# Mutating a nanobody against the cupin fold metalloprotein WbuC

The target is the cupin fold metalloprotein WbuC from Sphingomonadaceae.

Target sequence: MEAIDRTFLETLGRQAAASPRRRQHFNLHTSYADPCQRLVNYLWHDSYIRPHRHSADPKPETLIALQGQMGCIDFDGNGNVVSVVRFGAGSDCAAIIVEPGEWHTVVALTEAAALLEVKAGPFDPSAAKEPALWAAEEGSDAANVYLARLQALFG

Starting nanobody, numbered sequentially along the chain: EVQLAESGGGLVEPGGSLRLSCAASGRTSGIIYIGWGRQAPGKQRELVATILRGGRTVYVDSVKGRFTISRDNAKNTVYLQMNSLKPEDTAVYYCNAESIINSRASYESWGQGTQVTVSS

Backbone model:
Amino acid sequence: MEAIDRTFLETLGRQAAASPRRRQHFNLHTSYADPCQRLVNYLWHDSYIRPHRHSADPKPETLIALQGQMGCIDFDGNGNVVSVVRFGAGSDCAAIIVEPGEWHTVVALTEAAALLEVKAGPFDPSAAKEPALWAAEEGSDAANVYLARLQALFG
Amino acid sequence: EVQLAESGGGLVEPGGSLRLSCAASGRTSGIIYIGWGRQAPGKQRELVATILRGGRTVYVDSVKGRFTISRDNAKNTVYLQMNSLKPEDTAVYYCNAESIINSRASYESWGQGTQVTVSS
Repeated sequence: MEAIDRTFLETLGRQAAASPRRRQHFNLHTSYADPCQRLVNYLWHDSYIRPHRHSADPKPETLIALQGQMGCIDFDGNGNVVSVVRFGAGSDCAAIIVEPGEWHTVVALTEAAALLEVKAGPFDPSAAKEPALWAAEEGSDAANVYLARLQALFG
Repeated sequence: EVQLAESGGGLVEPGGSLRLSCAASGRTSGIIYIGWGRQAPGKQRELVATILRGGRTVYVDSVKGRFTISRDNAKNTVYLQMNSLKPEDTAVYYCNAESIINSRASYESWGQGTQVTVSS
């Protein structure tokens, strides 16, 4: 038995704090061949995940809040916001399901947040996620403004 | 619907200043933020600055310390004070806003733009 306890999340949070992307994942599976791919992702409030989709390997993704509050945002192909959902602490939503091929991102709405992601394996790393060209690049001059705009969708 | 009208563009020498205005009209009560983007010839439109409903302001690094975004709620008008202008600031400046449609969706509105030219 292994626990995803407070110490586990605190360790991942320290790694996330030191990362240029301000987030860090931990794979719970031992290989990409595992039929059940699971990871824990810890993200700080200033972590910007560029909107993306999984066009080469389209699978539903279940995102379960472990700590803090997050927002999930769906877009159309032109970058218009189609849907927003809060999930996690302080909301009535514990988890969300991203449908295959949807343009989406997740933002932290608290100082930090953590989620469990579950999807079918195997994982093909050569089928990398497709970044949204209408969205600011991670690490770019515009990323902090764009992230703030995305977070503002939630109040 | 929200309509946005920009004004205040013009020709200015390097080091000079301009103040852009964006007057919002229509269904303004649903606006989440108003901001500015700009598009130089042959380039993609880029974000510049944003003022959020609560008054918090955010800027791209290339304009921090030189540009200030502010709001006059009584006039439904947002301003961009641009100081220490450089030739690379030359662009058409567009005002934009994000507005709530319902509890789950929003839409973006853009103005027609105002030309800013920084040249000697």

All structures and binding effects described here are computed predictions; none come from measurements.

## 1. L52R

The starting nanobody is our first template. Its L52, in CDR2, only grazes target helix residues A148 and A152. Our model estimates that L52R greatly diminishes binding.

The variant cannot be placed reliably on the target. A long, charged side chain may be a poor partner for two small, nonpolar alanines.

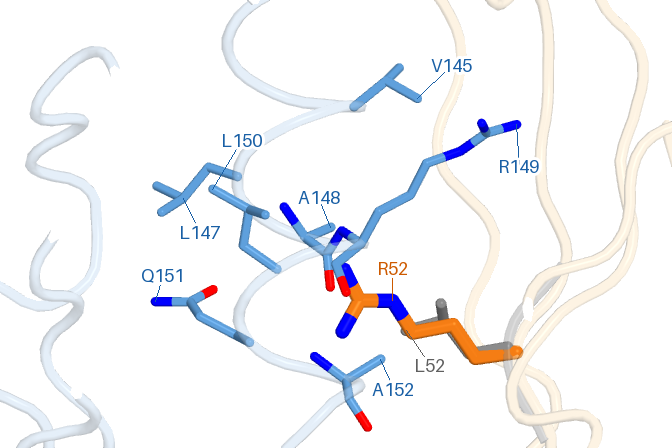
L52R laid onto the template's pose, with the old side chain in gray, the new one in orange and target residues, including A148, R149 and A152, in blue. The close-ups each come from a single predicted structure, whose polar contacts are dashed; the discussion ignores those that don't recur across predictions.

## 2. V58Y

V58, also in CDR2, rests against target N144, V145 and A148. The V58Y variant is predicted to bind the target far worse.

No dependable binding geometry emerges. Valine likely fits closely against the helix, leaving too little room for a tyrosine ring.

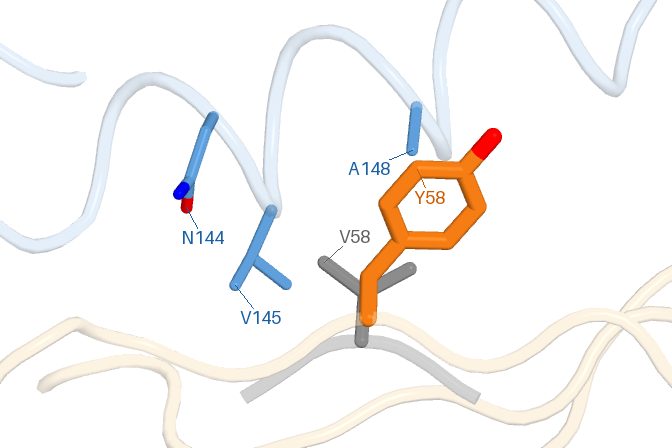
V58Y beside target N144, V145 and A148.

## 3. L52V

This mutation shortens the leucine that brushes target A148 and A152 while keeping it nonpolar. Computed for L52V: much weaker binding to the target.

The complex is again too uncertain to interpret. Since leucine only just reaches the helix, valine may fall short of it.

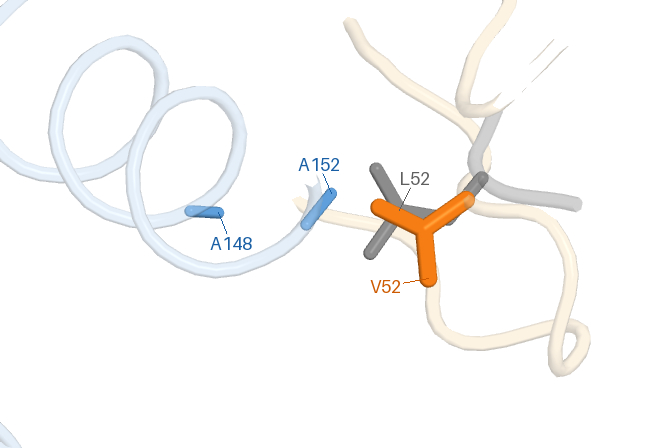
L52V beside target A148 and A152.

## 4. Y107R

Y107, in CDR3, makes no lasting contact with the target. Our model estimates that Y107R greatly boosts binding, and this variant becomes the template.

R107 has no consistent target partner either, but contacts shift elsewhere. Binder L47 replaces V60 against target A142, binder L52 settles onto target A152, and binder A105 meets target V82. The effect may be indirect, perhaps through the shape of CDR3, although the contacts do not establish a cause.

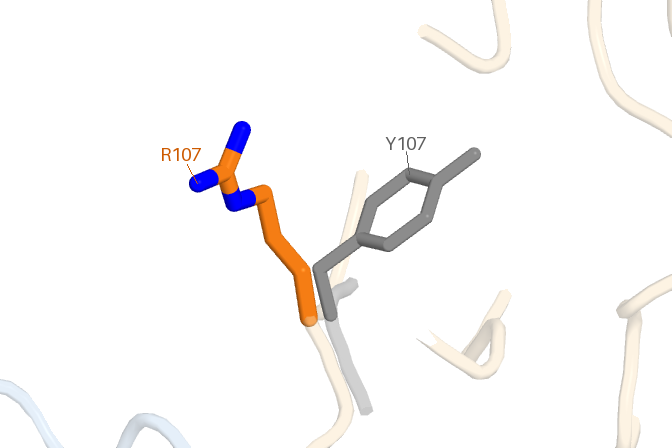
Y107R, with no target residue near enough to draw.

## 5. I32W, Y33W and N96Y

In CDR1, I32 lies against target A152 and L153, and Y33 against target R149. N96, in CDR3, hydrogen-bonds to the same arginine. The triple variant is expected to bind far worse than the template.

The model finds no convincing placement. Three larger aromatic side chains may overcrowd this face of the helix, but their effects cannot be separated.

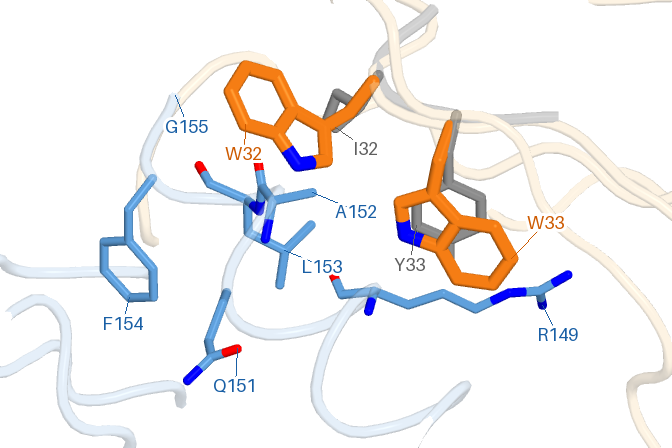
I32W and Y33W laid onto the template's pose, near target R149, A152 and L153.

## 6. Y33T, T50S and N96Q

All three binder residues engage target R149: Y33 by packing, N96 by hydrogen bonding, and T50, in CDR2, by both. Computed for this combination: much weaker binding.

There is no trustworthy complex to inspect. T50S and N96Q look conservative, yet hydrogen bonds depend on reach and angle. Together with removal of the ring at 33, these changes plausibly dismantle the cradle around the arginine.

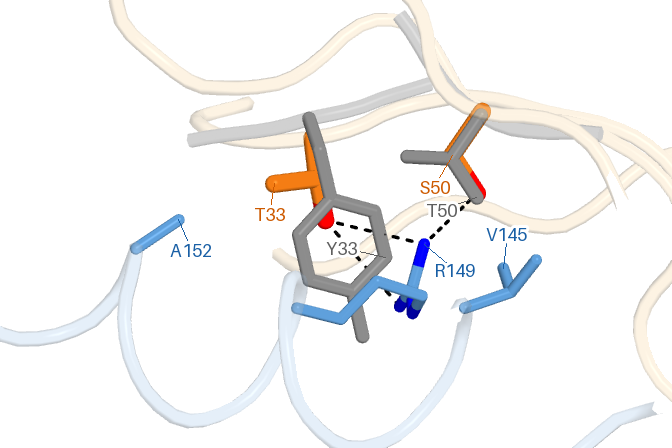
T50S and Y33T with target V145, R149 and A152.

## 7. S106N

In the template, the backbone of CDR3 residue S106 hydrogen-bonds to the backbone of V81, in a target strand. Our model estimates that S106N sharply diminishes binding.

N106 loses that bond and leans on target L153. Binder A105 leaves target V82, binder E108 loses its salt bridge to target R149, and binder V60 replaces L47 at target A142. The new side chain seems to pull CDR3 out of alignment with the strand, so even a backbone bond can be vulnerable to mutation.

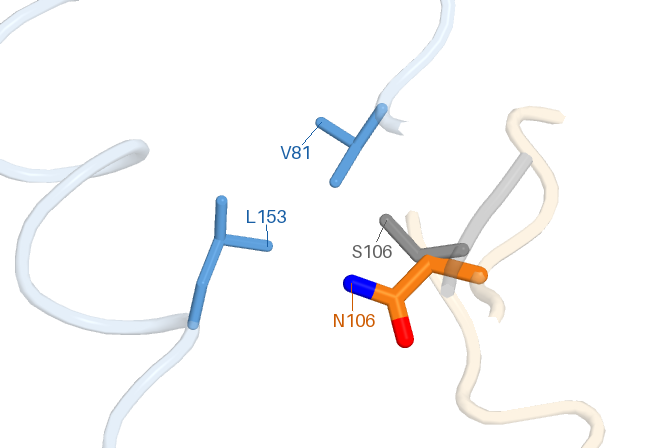
S106N with target V81 and L153.

## 8. I32V, Y59F and N96P

Binder I32 touches target A152 and L153, Y59 in CDR2 skims target V145, and binder N96 hydrogen-bonds to target R149. This variant is predicted to bind far worse.

Its position on the target is unresolved. Proline is a reasonable suspect, since it restricts the backbone and lacks asparagine's polar side chain, but either accompanying mutation could contribute.

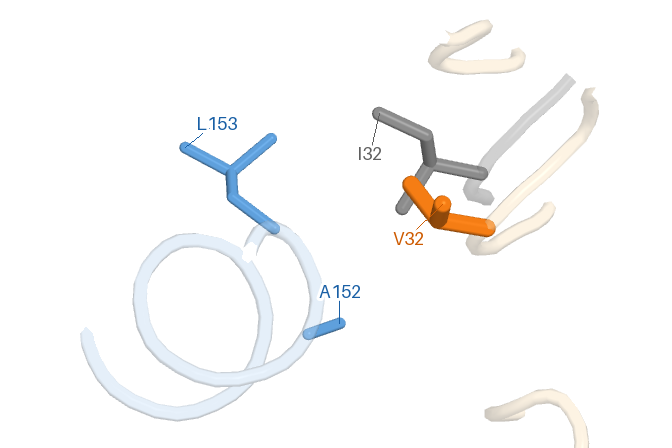
I32V beside target A152 and L153.

## 9. T28I

T28 sits in CDR1 without a stable target contact. Computed for T28I: essentially unaltered binding, so the template keeps threonine.

I28 also stays clear of the target. Binder V60 gains contact with target A142 while binder L52 loses target A152. Extra hydrophobic surface presumably offers little where nothing buries it.

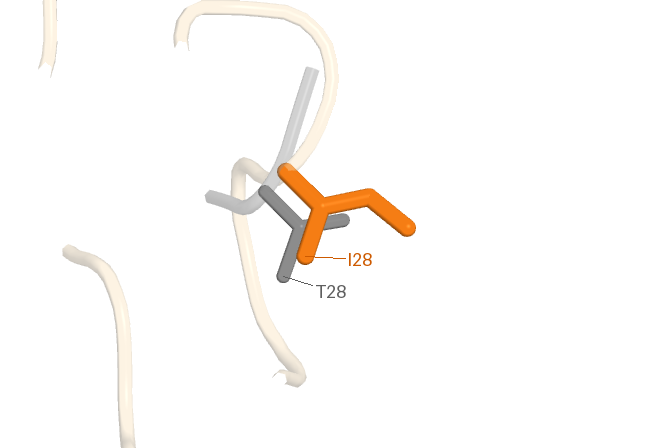
T28I, with no target residue close enough to show.

## 10. I32L, Y33F and S103P

Binder I32 contacts target A152 and L153, binder Y33 contacts target R149, and S103 in CDR3 has no regular target partner. Our model estimates that these mutations together greatly diminish binding.

L32 retains L153 but loses A152, F33 still meets R149, and P103 remains out of contact. Altered branching at 32 or a stiffened CDR3 could be responsible; the modest contact change hardly explains so large a drop.

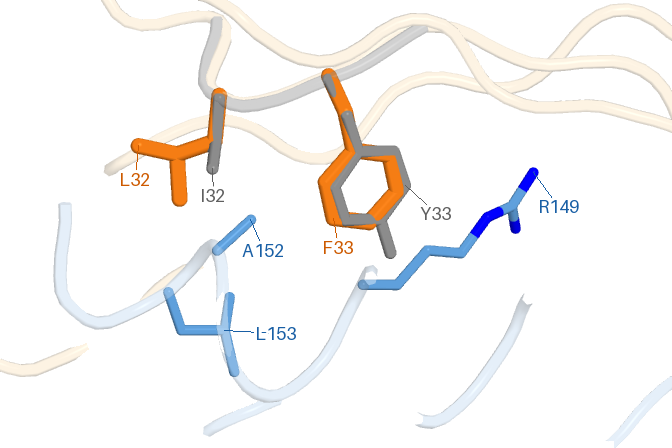
I32L and Y33F with target R149, A152 and L153.

## 11. Y33F, L52F and E108L

Binder Y33 and L52 rest on target R149 and A152, respectively, while E108 in CDR3 forms a salt bridge with R149. The variant is predicted to bind better, and all three mutations join Y107R in the template.

F52 spreads across target A148, R149 and A152, and F33 stays against R149. L108 gives up the salt bridge and only brushes target N80 and R149. Binder I32 also loses target L153, and binder L47 loses target A142.

A broad ring suits the shallow surface formed by alanines and an arginine's hydrocarbon stem. That may outweigh the losses, though no variant isolates L52F.

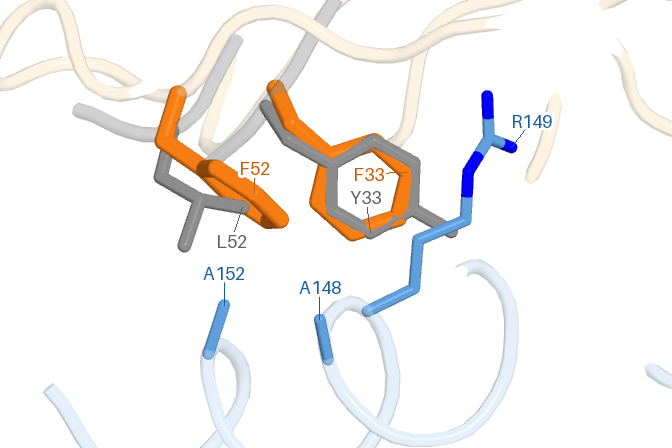
L52F and Y33F with target A148, R149 and A152.

## 12. F52S, S106G and L108V

Binder F52 covers target A148, R149 and A152. In CDR3, S106 pairs with the backbone of target V81, and L108 lightly touches target N80 and R149. Computed for these mutations: much weaker binding than the new template.

No reliable complex results. Serine may leave the helix patch uncovered while glycine loosens CDR3, but the individual costs are unknown.

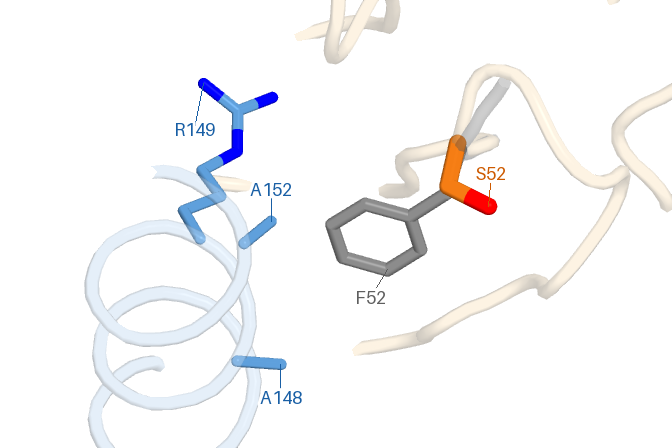
F52S laid onto the template's pose, beside target A148, R149 and A152.

## 13. S106M

Here only S106, the backbone partner of target V81, changes. Our model estimates that S106M diminishes binding.

M106 preserves the backbone bond and adds packing against target V81, V84 and L153. Added contact is therefore no guarantee of improvement. Fitting and ordering a long, flexible side chain may cost more than it returns.

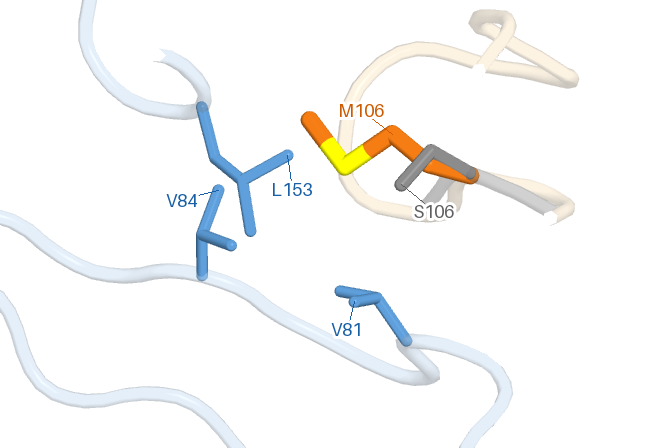
S106M among target V81, V84 and L153.

## 14. F33W

Binder F33 lies against target R149. The F33W variant is expected to bind worse.

W33 still touches the arginine, but binder T50 no longer packs against it and binder N96 loses its hydrogen bond to it. Binder I32 and L47 regain target L153 and A142, respectively. The larger ring appears to disturb its neighbours' hold on R149.

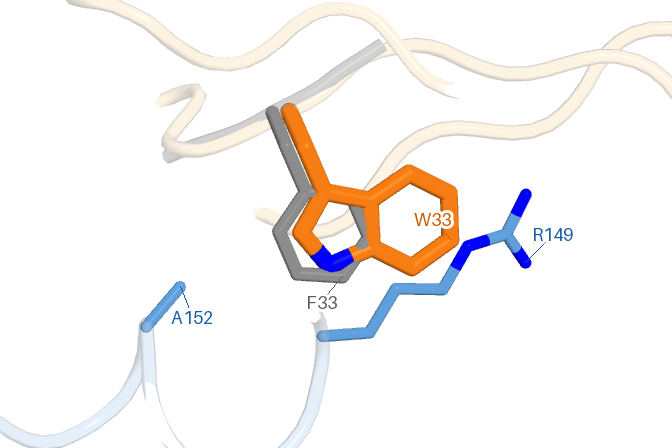
F33W beside target R149 and A152.

## 15. F33M, Y59P and S106T

Binder F33 contacts target R149, binder Y59 grazes target V145, and binder S106 bonds to the backbone of target V81. Computed for this trio: weaker binding.

M33 and T106 preserve those contacts, while P59 skims target N144 and V145. Binder E98 gains a salt bridge to R149 and binder L108 a backbone hydrogen bond to target N80, but binder I32 loses target A152. The contacts give no clear explanation; losing the ring at 33 or constraining CDR2 with proline may offset the gains.

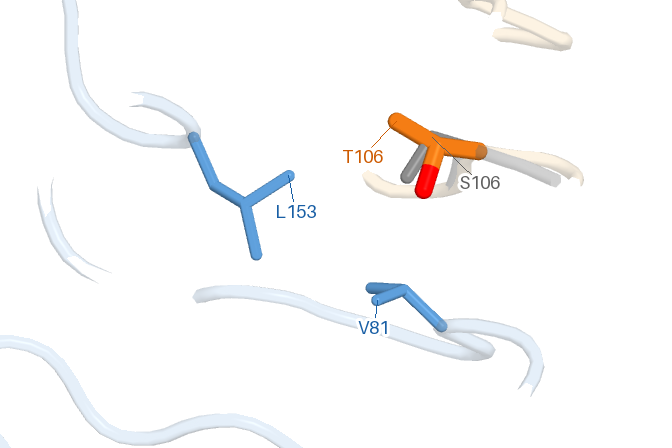
S106T with target V81 and L153.

## The resulting design and what the target wants

The best design is variant 11, carrying Y33F, L52F, Y107R and E108L. It is predicted to bind far better than the starting nanobody, with a confidently modelled interface.

Final sequence: EVQLAESGGGLVEPGGSLRLSCAASGRTSGIIFIGWGRQAPGKQRELVATIFRGGRTVYVDSVKGRFTISRDNAKNTVYLQMNSLKPEDTAVYYCNAESIINSRASRLSWGQGTQVTVSS

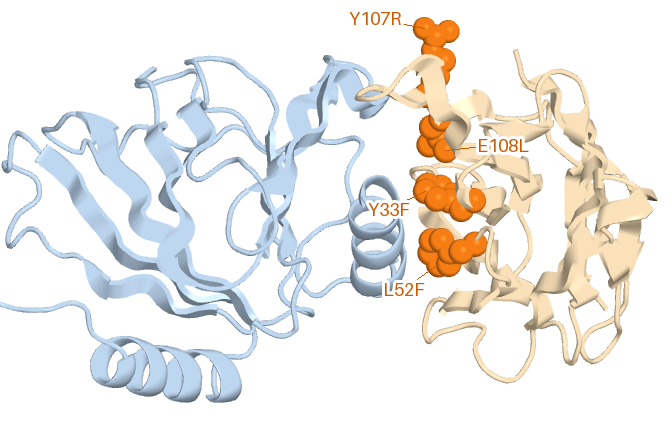
The final complex, with the target in pale blue, the binder in pale orange and side chains that differ from the start as orange spheres.

The predictions favor a binder that surrounds target R149 and covers the nonpolar helix face beside it. Binder L47, F33 and F52 pack around the arginine, while the short polar side chains of T50 and N96 hydrogen-bond to it. Compact, branched I32 and V58 flank this group, meeting target A152 on one side and V145 and A148 on the other. Framework residues V60, D61 and S62 engage target D141.

They also favor CDR3 pairing with the target strand, through backbone bonds from binder R104 to target V84 and from binder S106 to target V81, with A105 against target V82. Serine is the preferred residue among those tried at 106. Arginine at 107 gives the only predicted gain traceable to a single mutation, despite lacking a steady target contact.

The predictions argue against arginine or valine at binder position 52, tyrosine at 58, tryptophan at 33, and asparagine or methionine at 106. Every combination that alters I32 or N96, or introduces proline, also fares worse, although none of those mutations is tested alone.